Nanobody mutations against PqqD

The target is coenzyme PQQ synthesis protein D (PqqD) from Clostridia: MKLKKEFLCHTTDQEAMLVPTGRAGFAGLVRGNKTLGIILNLLEKETTEAEIIAAMKARFDAPEEVLARDVRTALQNLRDVGALAE

The starting nanobody, numbered sequentially along its chain, is: QVQLVESGGGLVQAGGSLRLSCAVSGRISSDSPLGWFRQAPGKEREFVATITWGFDFELYADSVKGRFTISRDTAKNMVFLQMNSLKIEDTALYYCAVSSGLKGVPLNTEEAYGYWGQGTQVTVSS

Modelled complex:
Amino acid sequence: MKLKKEFLCHTTDQEAMLVPTGRAGFAGLVRGNKTLGIILNLLEKETTEAEIIAAMKARFDAPEEVLARDVRTALQNLRDVGALAE
Amino acid sequence: QVQLVESGGGLVQAGGSLRLSCAVSGRISSDSPLGWFRQAPGKEREFVATITWGFDFELYADSVKGRFTISRDTAKNMVFLQMNSLKIEDTALYYCAVSSGLKGVPLNTEEAYGYWGQGTQVTVSS
Repeated sequence: MKLKKEFLCHTTDQEAMLVPTGRAGFAGLVRGNKTLGIILNLLEKETTEAEIIAAMKARFDAPEEVLARDVRTALQNLRDVGALAE
Repeated sequence: QVQLVESGGGLVQAGGSLRLSCAVSGRISSDSPLGWFRQAPGKEREFVATITWGFDFELYADSVKGRFTISRDTAKNMVFLQMNSLKIEDTALYYCAVSSGLKGVPLNTEEAYGYWGQGTQVTVSS
């Protein structure tokens, strides 16, 4: 999976934004915190849910099941707006 | 039993700001998305913004991006809509909504939401 090229990712130390362009098929804006930004940056190249969860475990001192649930939720939200190429 | 009570609506001049609040009571899933919709006279109710679990994932309609900000207070079970740079076109009845938890249903559609408030009126004058 990766972000579709029709979506532009903008991340800072405070927040993340995902902006649909041209032929994205979605008219709106996605925002989130800097943690969502980490996930969006990983999705700039082909990756998997398992690799994303592993990367999150390396950055955060939290139970794996909590991280996995939150990652799955974020990925599903991205699928629902049509932002993922799988 | 889920109940939603909106507040903070009112009359404001174009270019002004308002902050809407929604108090959510009852049993809802801890990861249920919370959203705002609006309905202008003679129009269909339209999506404004939603916030969900998973790293403060926020979704905005194109018509409000950059002007409106959704936020939530988990401890108080509240959701907010900060509305800046208001336009006459923002005049509408604003509804708070809680997702029904259906998977694969887009969060920018009414079908994703199972519980609705009564609405709070926002009127923007020139």

All structures and outcomes below come from a computer model and have not been checked by experiment.

1. Adding Leu59Asp to the starting binder should make binding much weaker. In the parent, Leu59 of CDR2 rests against the target's Phe26 and Val81, both hydrophobic. With aspartate there, the model finds no reliable way to dock the binder, so there are no new contacts to read. A likely cause is the cost of pulling a charged group out of water and into a greasy patch.

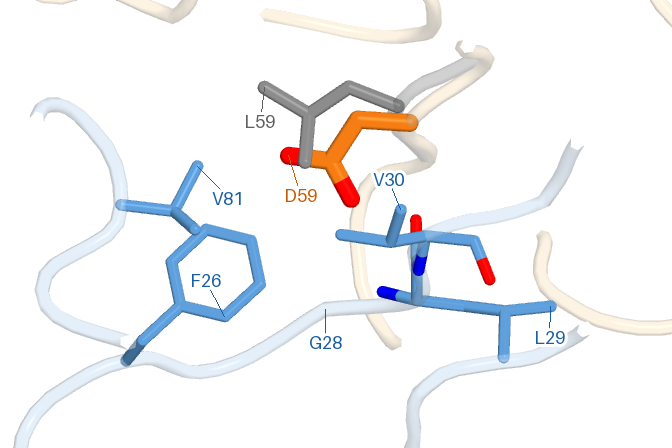
Leu59Asp laid onto the parent's pose near target Phe26, Val30 and Val81, with the old side chain gray, the new one orange and target residues blue. These views use one predicted model apiece and draw its polar contacts as dashes; a bond that most other predictions lack is treated as absent in the text.

2. Computed against the parent, Phe57Tyr is strongly negative for binding. Phe57, also in CDR2, sits among the target's Val30, Leu36, Asn77 and Leu78. Tyrosine adds only a hydroxyl, yet the predicted binding mode becomes uncertain. I infer that this mostly nonpolar pocket has little room for a polar atom at the tip of the ring.

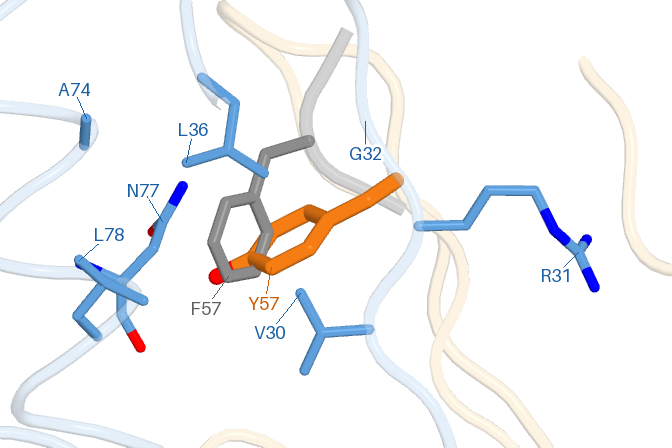
Phe57Tyr with target Val30, Leu36, Asn77 and Leu78.

3. Judged against the parent, Asp31Glu confers essentially no change in predicted binding. Asp31 in CDR1 has no consistent partner on the target, while the longer glutamate reaches the target's Arg69 and forms a salt bridge. Water competes well for exposed charges, which may be why the new pair earns so little. The parent stays as it is.

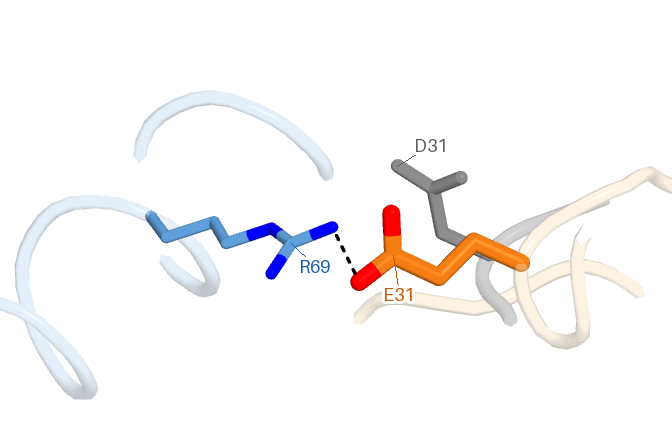
Asp31Glu with target Arg69.

4. For the binder carrying Asn108Tyr, the modelled association is strongly favored over the parent. Asn108 in CDR3 only grazes the target's Phe26, whereas tyrosine lies against both Phe26 and Val81. The ring plausibly helps cover the same hydrophobic patch that Leu59 uses. Elsewhere, binder Phe47 meets Phe26, Thr52 hydrogen-bonds to target Asn77, and Phe55 reaches target Thr73, while Glu58 and Tyr60 lose their packing on target Arg31 and Leu29, respectively. This candidate becomes the parent.

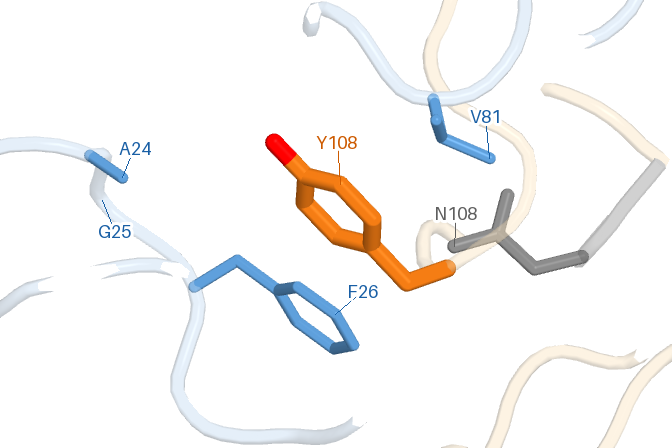
Asn108Tyr with target Gly25, Phe26 and Val81.

5. Predicted affinity for Lys103Leu is compromised. Neither the lysine nor the leucine at this CDR3 position keeps a steady hold on the target, so the contacts don't explain the drop. Trading a flexible, charged side chain for a branched, greasy one could affect the loop or its solvation, but that is a guess.

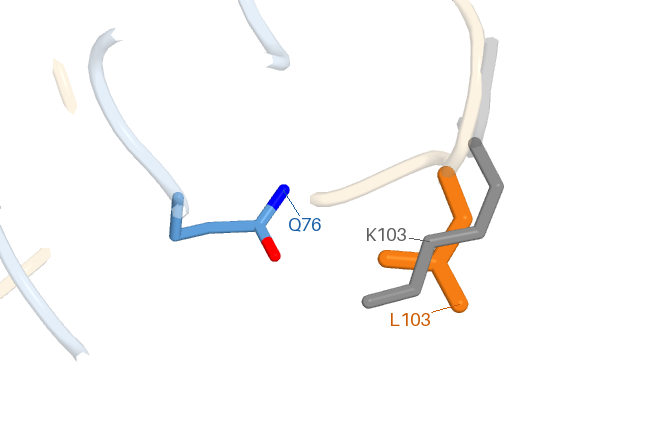
Lys103Leu with target Gln76.

6. Adding Val105Ile should make binding about the same. Valine at this CDR3 position only brushes the target's Asp80, and isoleucine does likewise. The extra carbon apparently finds no hydrophobic surface to cover, and the parent keeps its valine.

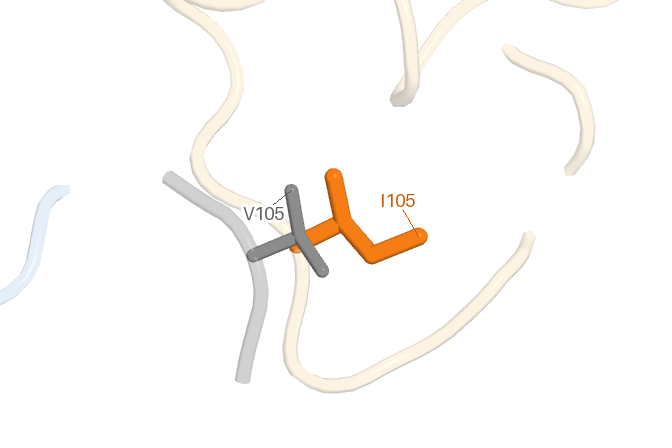
Val105Ile, with no target residue close enough to be drawn.

7. Computed against the parent, Leu59Arg is strongly negative for binding. Leucine's fit against target Phe26 and Val81 gives way to a complex that the model cannot place with confidence. Arginine is long and positive where aspartate is short and negative, and both fare badly. That suggests the patch disfavors charge of either sign.

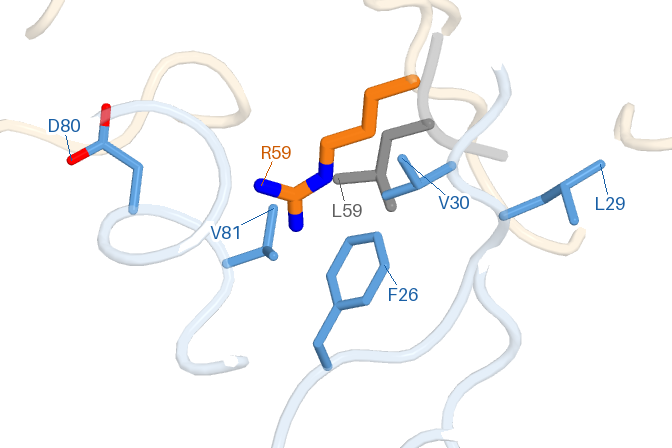
Leu59Arg with target Phe26, Val30, Asp80 and Val81.

8. Judged against the parent, Gly114Ala confers no real change in predicted binding. This CDR3 residue makes no lasting contact with the target in either form. Replacing glycine restricts the backbone and can sometimes steady a loop, but no benefit shows here, and the mutation is not kept.

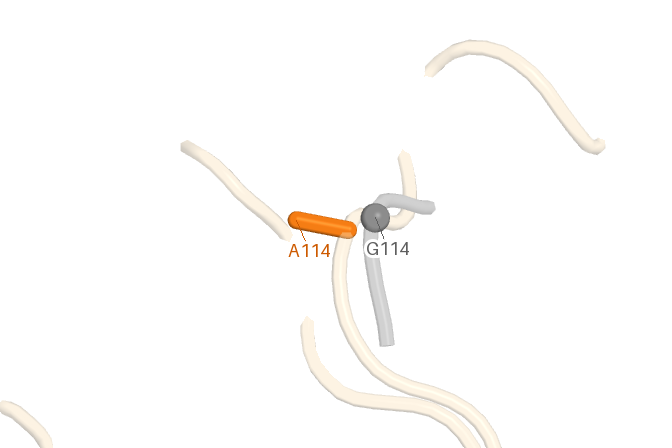
Gly114Ala, with no target residue near enough to show.

9. For the binder carrying Phe55Tyr, the modelled association is disfavored relative to the parent. Phe55 in CDR2 lies against the target's helices, touching Thr35, Leu36, Ile39, Asp70, Thr73 and Ala74, and its backbone hydrogen-bonds to that of target Asn33. Tyrosine keeps all of this except the Thr73 contact, and its hydroxyl gains no hydrogen bond. The longer, rigid side chain may simply fit less well while leaving a polar group unsatisfied.

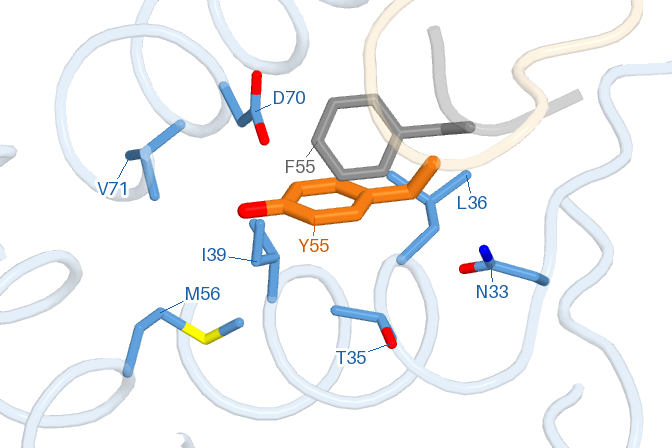
Phe55Tyr with target Asn33, Thr35, Leu36, Ile39 and Asp70.

10. Predicted affinity for Leu59Met is badly compromised. Methionine preserves leucine's contacts with target Phe26 and Val81 and even adds Val30, but the binder's nearby Phe57 loses touch with target Leu78. Being hydrophobic is evidently not enough at position 59. My reading is that branched leucine fits neatly, whereas the longer methionine disturbs the seating of Phe57.

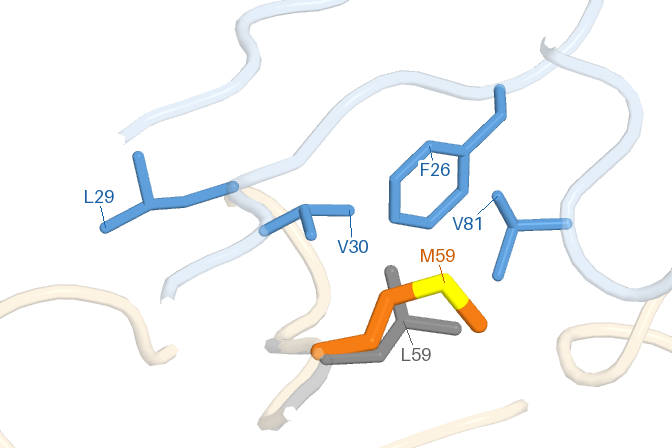
Leu59Met with target Phe26, Leu29, Val30 and Val81.

11. Adding Phe57Tyr, this time to the parent that carries Tyr108, should make binding much weaker. Tyrosine keeps target Val30 and Asn77 and hydrogen-bonds to the Asn77 backbone, but gives up phenylalanine's packing with Leu36, Leu78 and Val81. Binder Thr52 and Trp53 also lose their hydrogen bonds to Asn77, and Phe47 leaves target Phe26. A new backbone hydrogen bond from binder Phe55 to target Asn33 and renewed packing of Tyr60 on target Leu29 don't make up for this. The hydroxyl seems to find a partner only by drawing the ring away from the hydrophobic side chains.

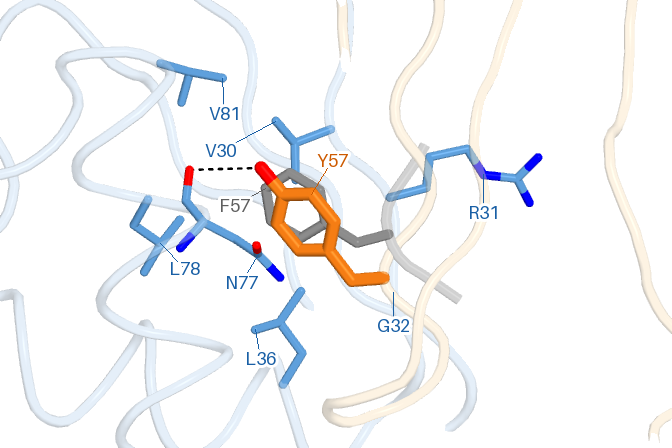
Phe57Tyr with target Val30, Leu36, Asn77, Leu78 and Val81.

12. Computed against the parent, Phe55Gln is flat for binding. Glutamine retains the backbone bond to target Asn33 and still touches Thr35, Leu36 and Ala74. It loses the ring's packing with Ile39, Asp70 and Thr73, but hydrogen-bonds to the backbone of Asp70 and Ala74, which probably compensates. Compared with tyrosine, this suggests that a polar group is acceptable here if it can reach partners. Phe55 stays in the parent.

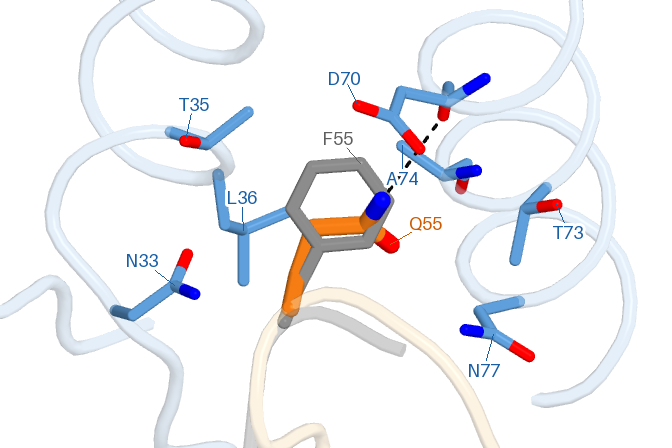
Phe55Gln with target Asn33, Leu36, Asp70 and Ala74.

13. Judged against the parent, Tyr108Asp confers greatly diminished binding in the model. The ring's packing with target Phe26 and Val81 shrinks to a glancing touch on Phe26. The changes that came with Tyr108 also reverse: binder Phe47, Thr52 and Phe55 lose the contacts they had gained, while Glu58 and Tyr60 recover theirs. Aspartate thus behaves much like the original asparagine, supporting the idea that this spot needs a large side chain with nonpolar surface.

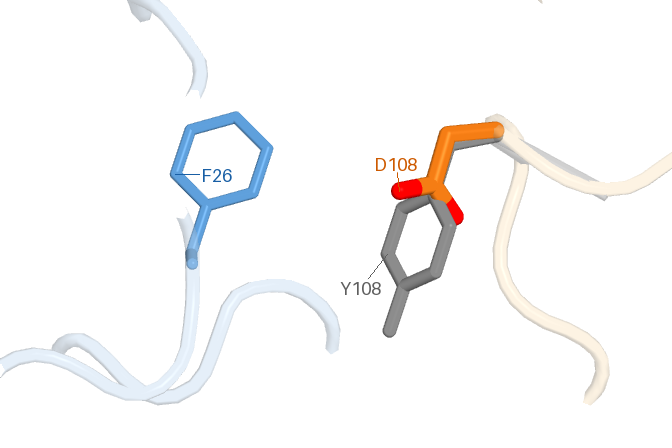
Tyr108Asp with target Phe26, with the old binder laid onto the new pose.

14. For the binder carrying Leu107Asp, the modelled association is disfavored relative to the parent. Leu107 in CDR3 leans on the target's Asp80, and their backbones share a hydrogen bond. Aspartate loses both interactions and puts a negative charge beside Asp80, so repulsion is the likely culprit. Binder Asp62 also loses its backbone bond to target Ala27, although Glu58 and Tyr60 regain packing on target Arg31 and Leu29.

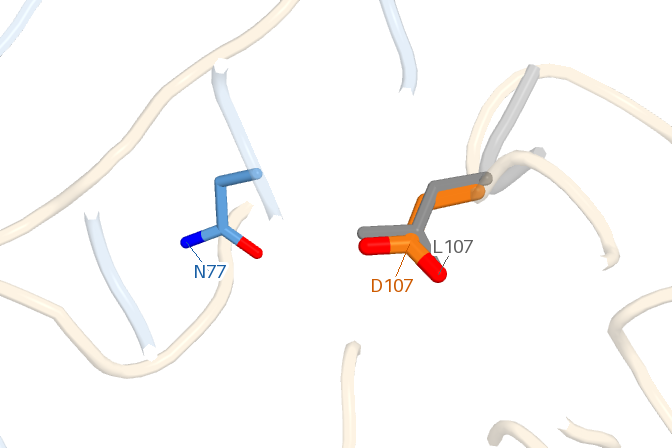
Leu107Asp with target Asn77, with the old binder laid onto the new pose.

15. Predicted affinity for Pro33Arg is improved. Pro33 in the binder's CDR1 has no steady contact, but arginine reaches the target's helix, hydrogen-bonding to Asn77 and forming a salt bridge with Asp80. Binder Glu58 picks up packing on target Arg31, and Leu107 on Val81. In exchange, binder Phe47 leaves target Phe26, and the backbone bonds from Trp53 to target Asn77 and from Phe55 to target Asn33 disappear. This salt bridge may pay better than that of Glu31 because it comes with a hydrogen bond beside the hydrophobic core of the interface. The candidate becomes the new parent.

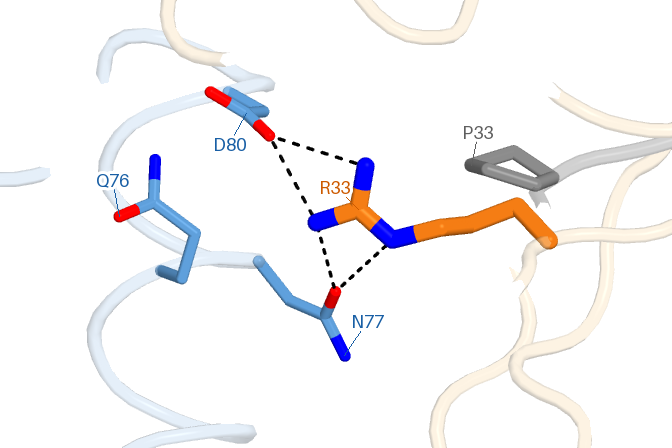
Pro33Arg with target Gln76, Asn77 and Asp80.

16. Adding Leu59Ser to this parent should make binding weaker. Leucine fits against target Phe26 and Val81, while serine only skims Phe26, Leu29, Val30 and Val81. It presumably leaves the space underfilled. The loss is milder than with aspartate, arginine or methionine, perhaps because serine brings neither charge nor extra length, though the parents differ too.

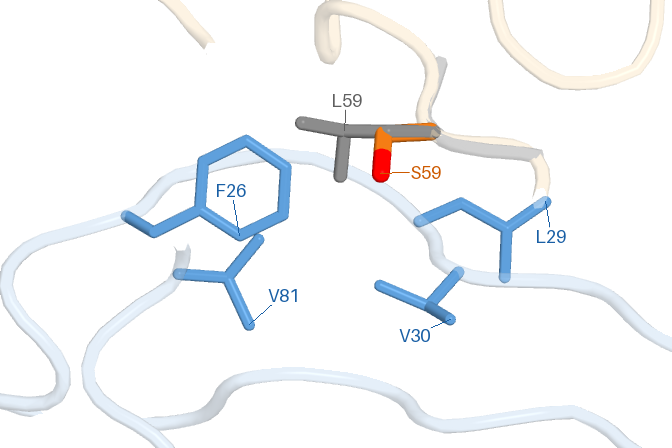
Leu59Ser with target Phe26, Leu29, Val30 and Val81.

17. Computed against the parent, Lys103Arg is flat for binding. In this parent Lys103 rests against the target's Gln76, and arginine does the same without adding a salt bridge. The two long, positive side chains look interchangeable, whereas leucine fared worse in an earlier parent. Lysine stays.

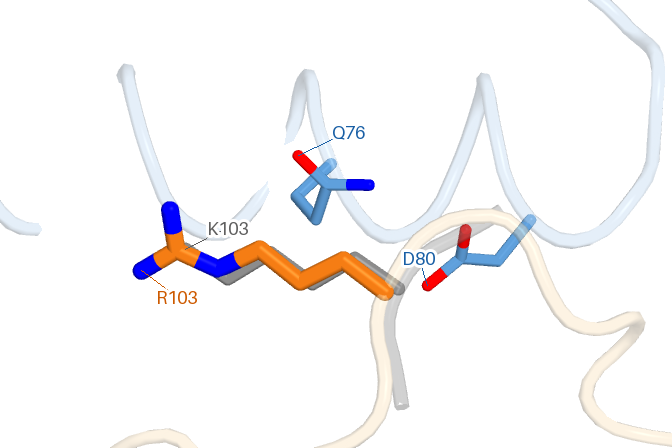
Lys103Arg with target Gln76 and Asp80.

The best design overall is candidate 15, which carries Asn108Tyr and Pro33Arg. It is predicted to bind far better than the starting nanobody, and the model is confident about its interface.

Its sequence is: QVQLVESGGGLVQAGGSLRLSCAVSGRISSDSRLGWFRQAPGKEREFVATITWGFDFELYADSVKGRFTISRDTAKNMVFLQMNSLKIEDTALYYCAVSSGLKGVPLYTEEAYGYWGQGTQVTVSS

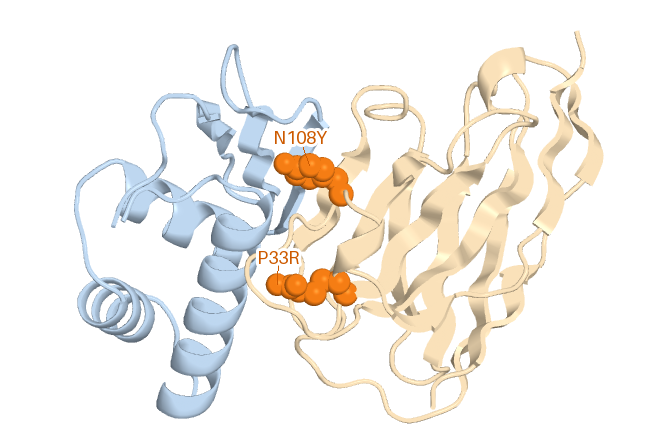
The whole final complex, with the target pale blue, the binder pale orange and the side chains of Arg33 and Tyr108 as orange spheres.

So what does PqqD want from a binder? The predictions favor a closely fitted hydrophobic core. Binder position 57 prefers phenylalanine for the pocket lined by target Val30, Leu36, Leu78 and Val81. Position 59 prefers leucine against target Phe26 and Val81, and position 108 does best with tyrosine's large ring over Phe26. Position 55 is more forgiving, taking either phenylalanine for packing or glutamine for hydrogen bonds to the target's backbone.

Around that core, the predictions favor arginine at binder position 33 to engage target Asn77 and Asp80, leucine at 107 against Asp80 and Val81, and lysine or arginine at 103. Binder Glu58, Tyr60 and Asp62 make backbone hydrogen bonds to target Arg31, Leu29 and Ala27, and Thr52 bonds to Asn77, though none of these binder positions was varied.

The changes to avoid, going by the model, are tyrosine at 55 or 57, a charged, longer or much smaller side chain at 59, small polar residues at 108, leucine at 103, and a negative charge at 107 beside target Asp80. Conservative changes at 31, 105 and 114 are expected to do little, even when one adds a salt bridge.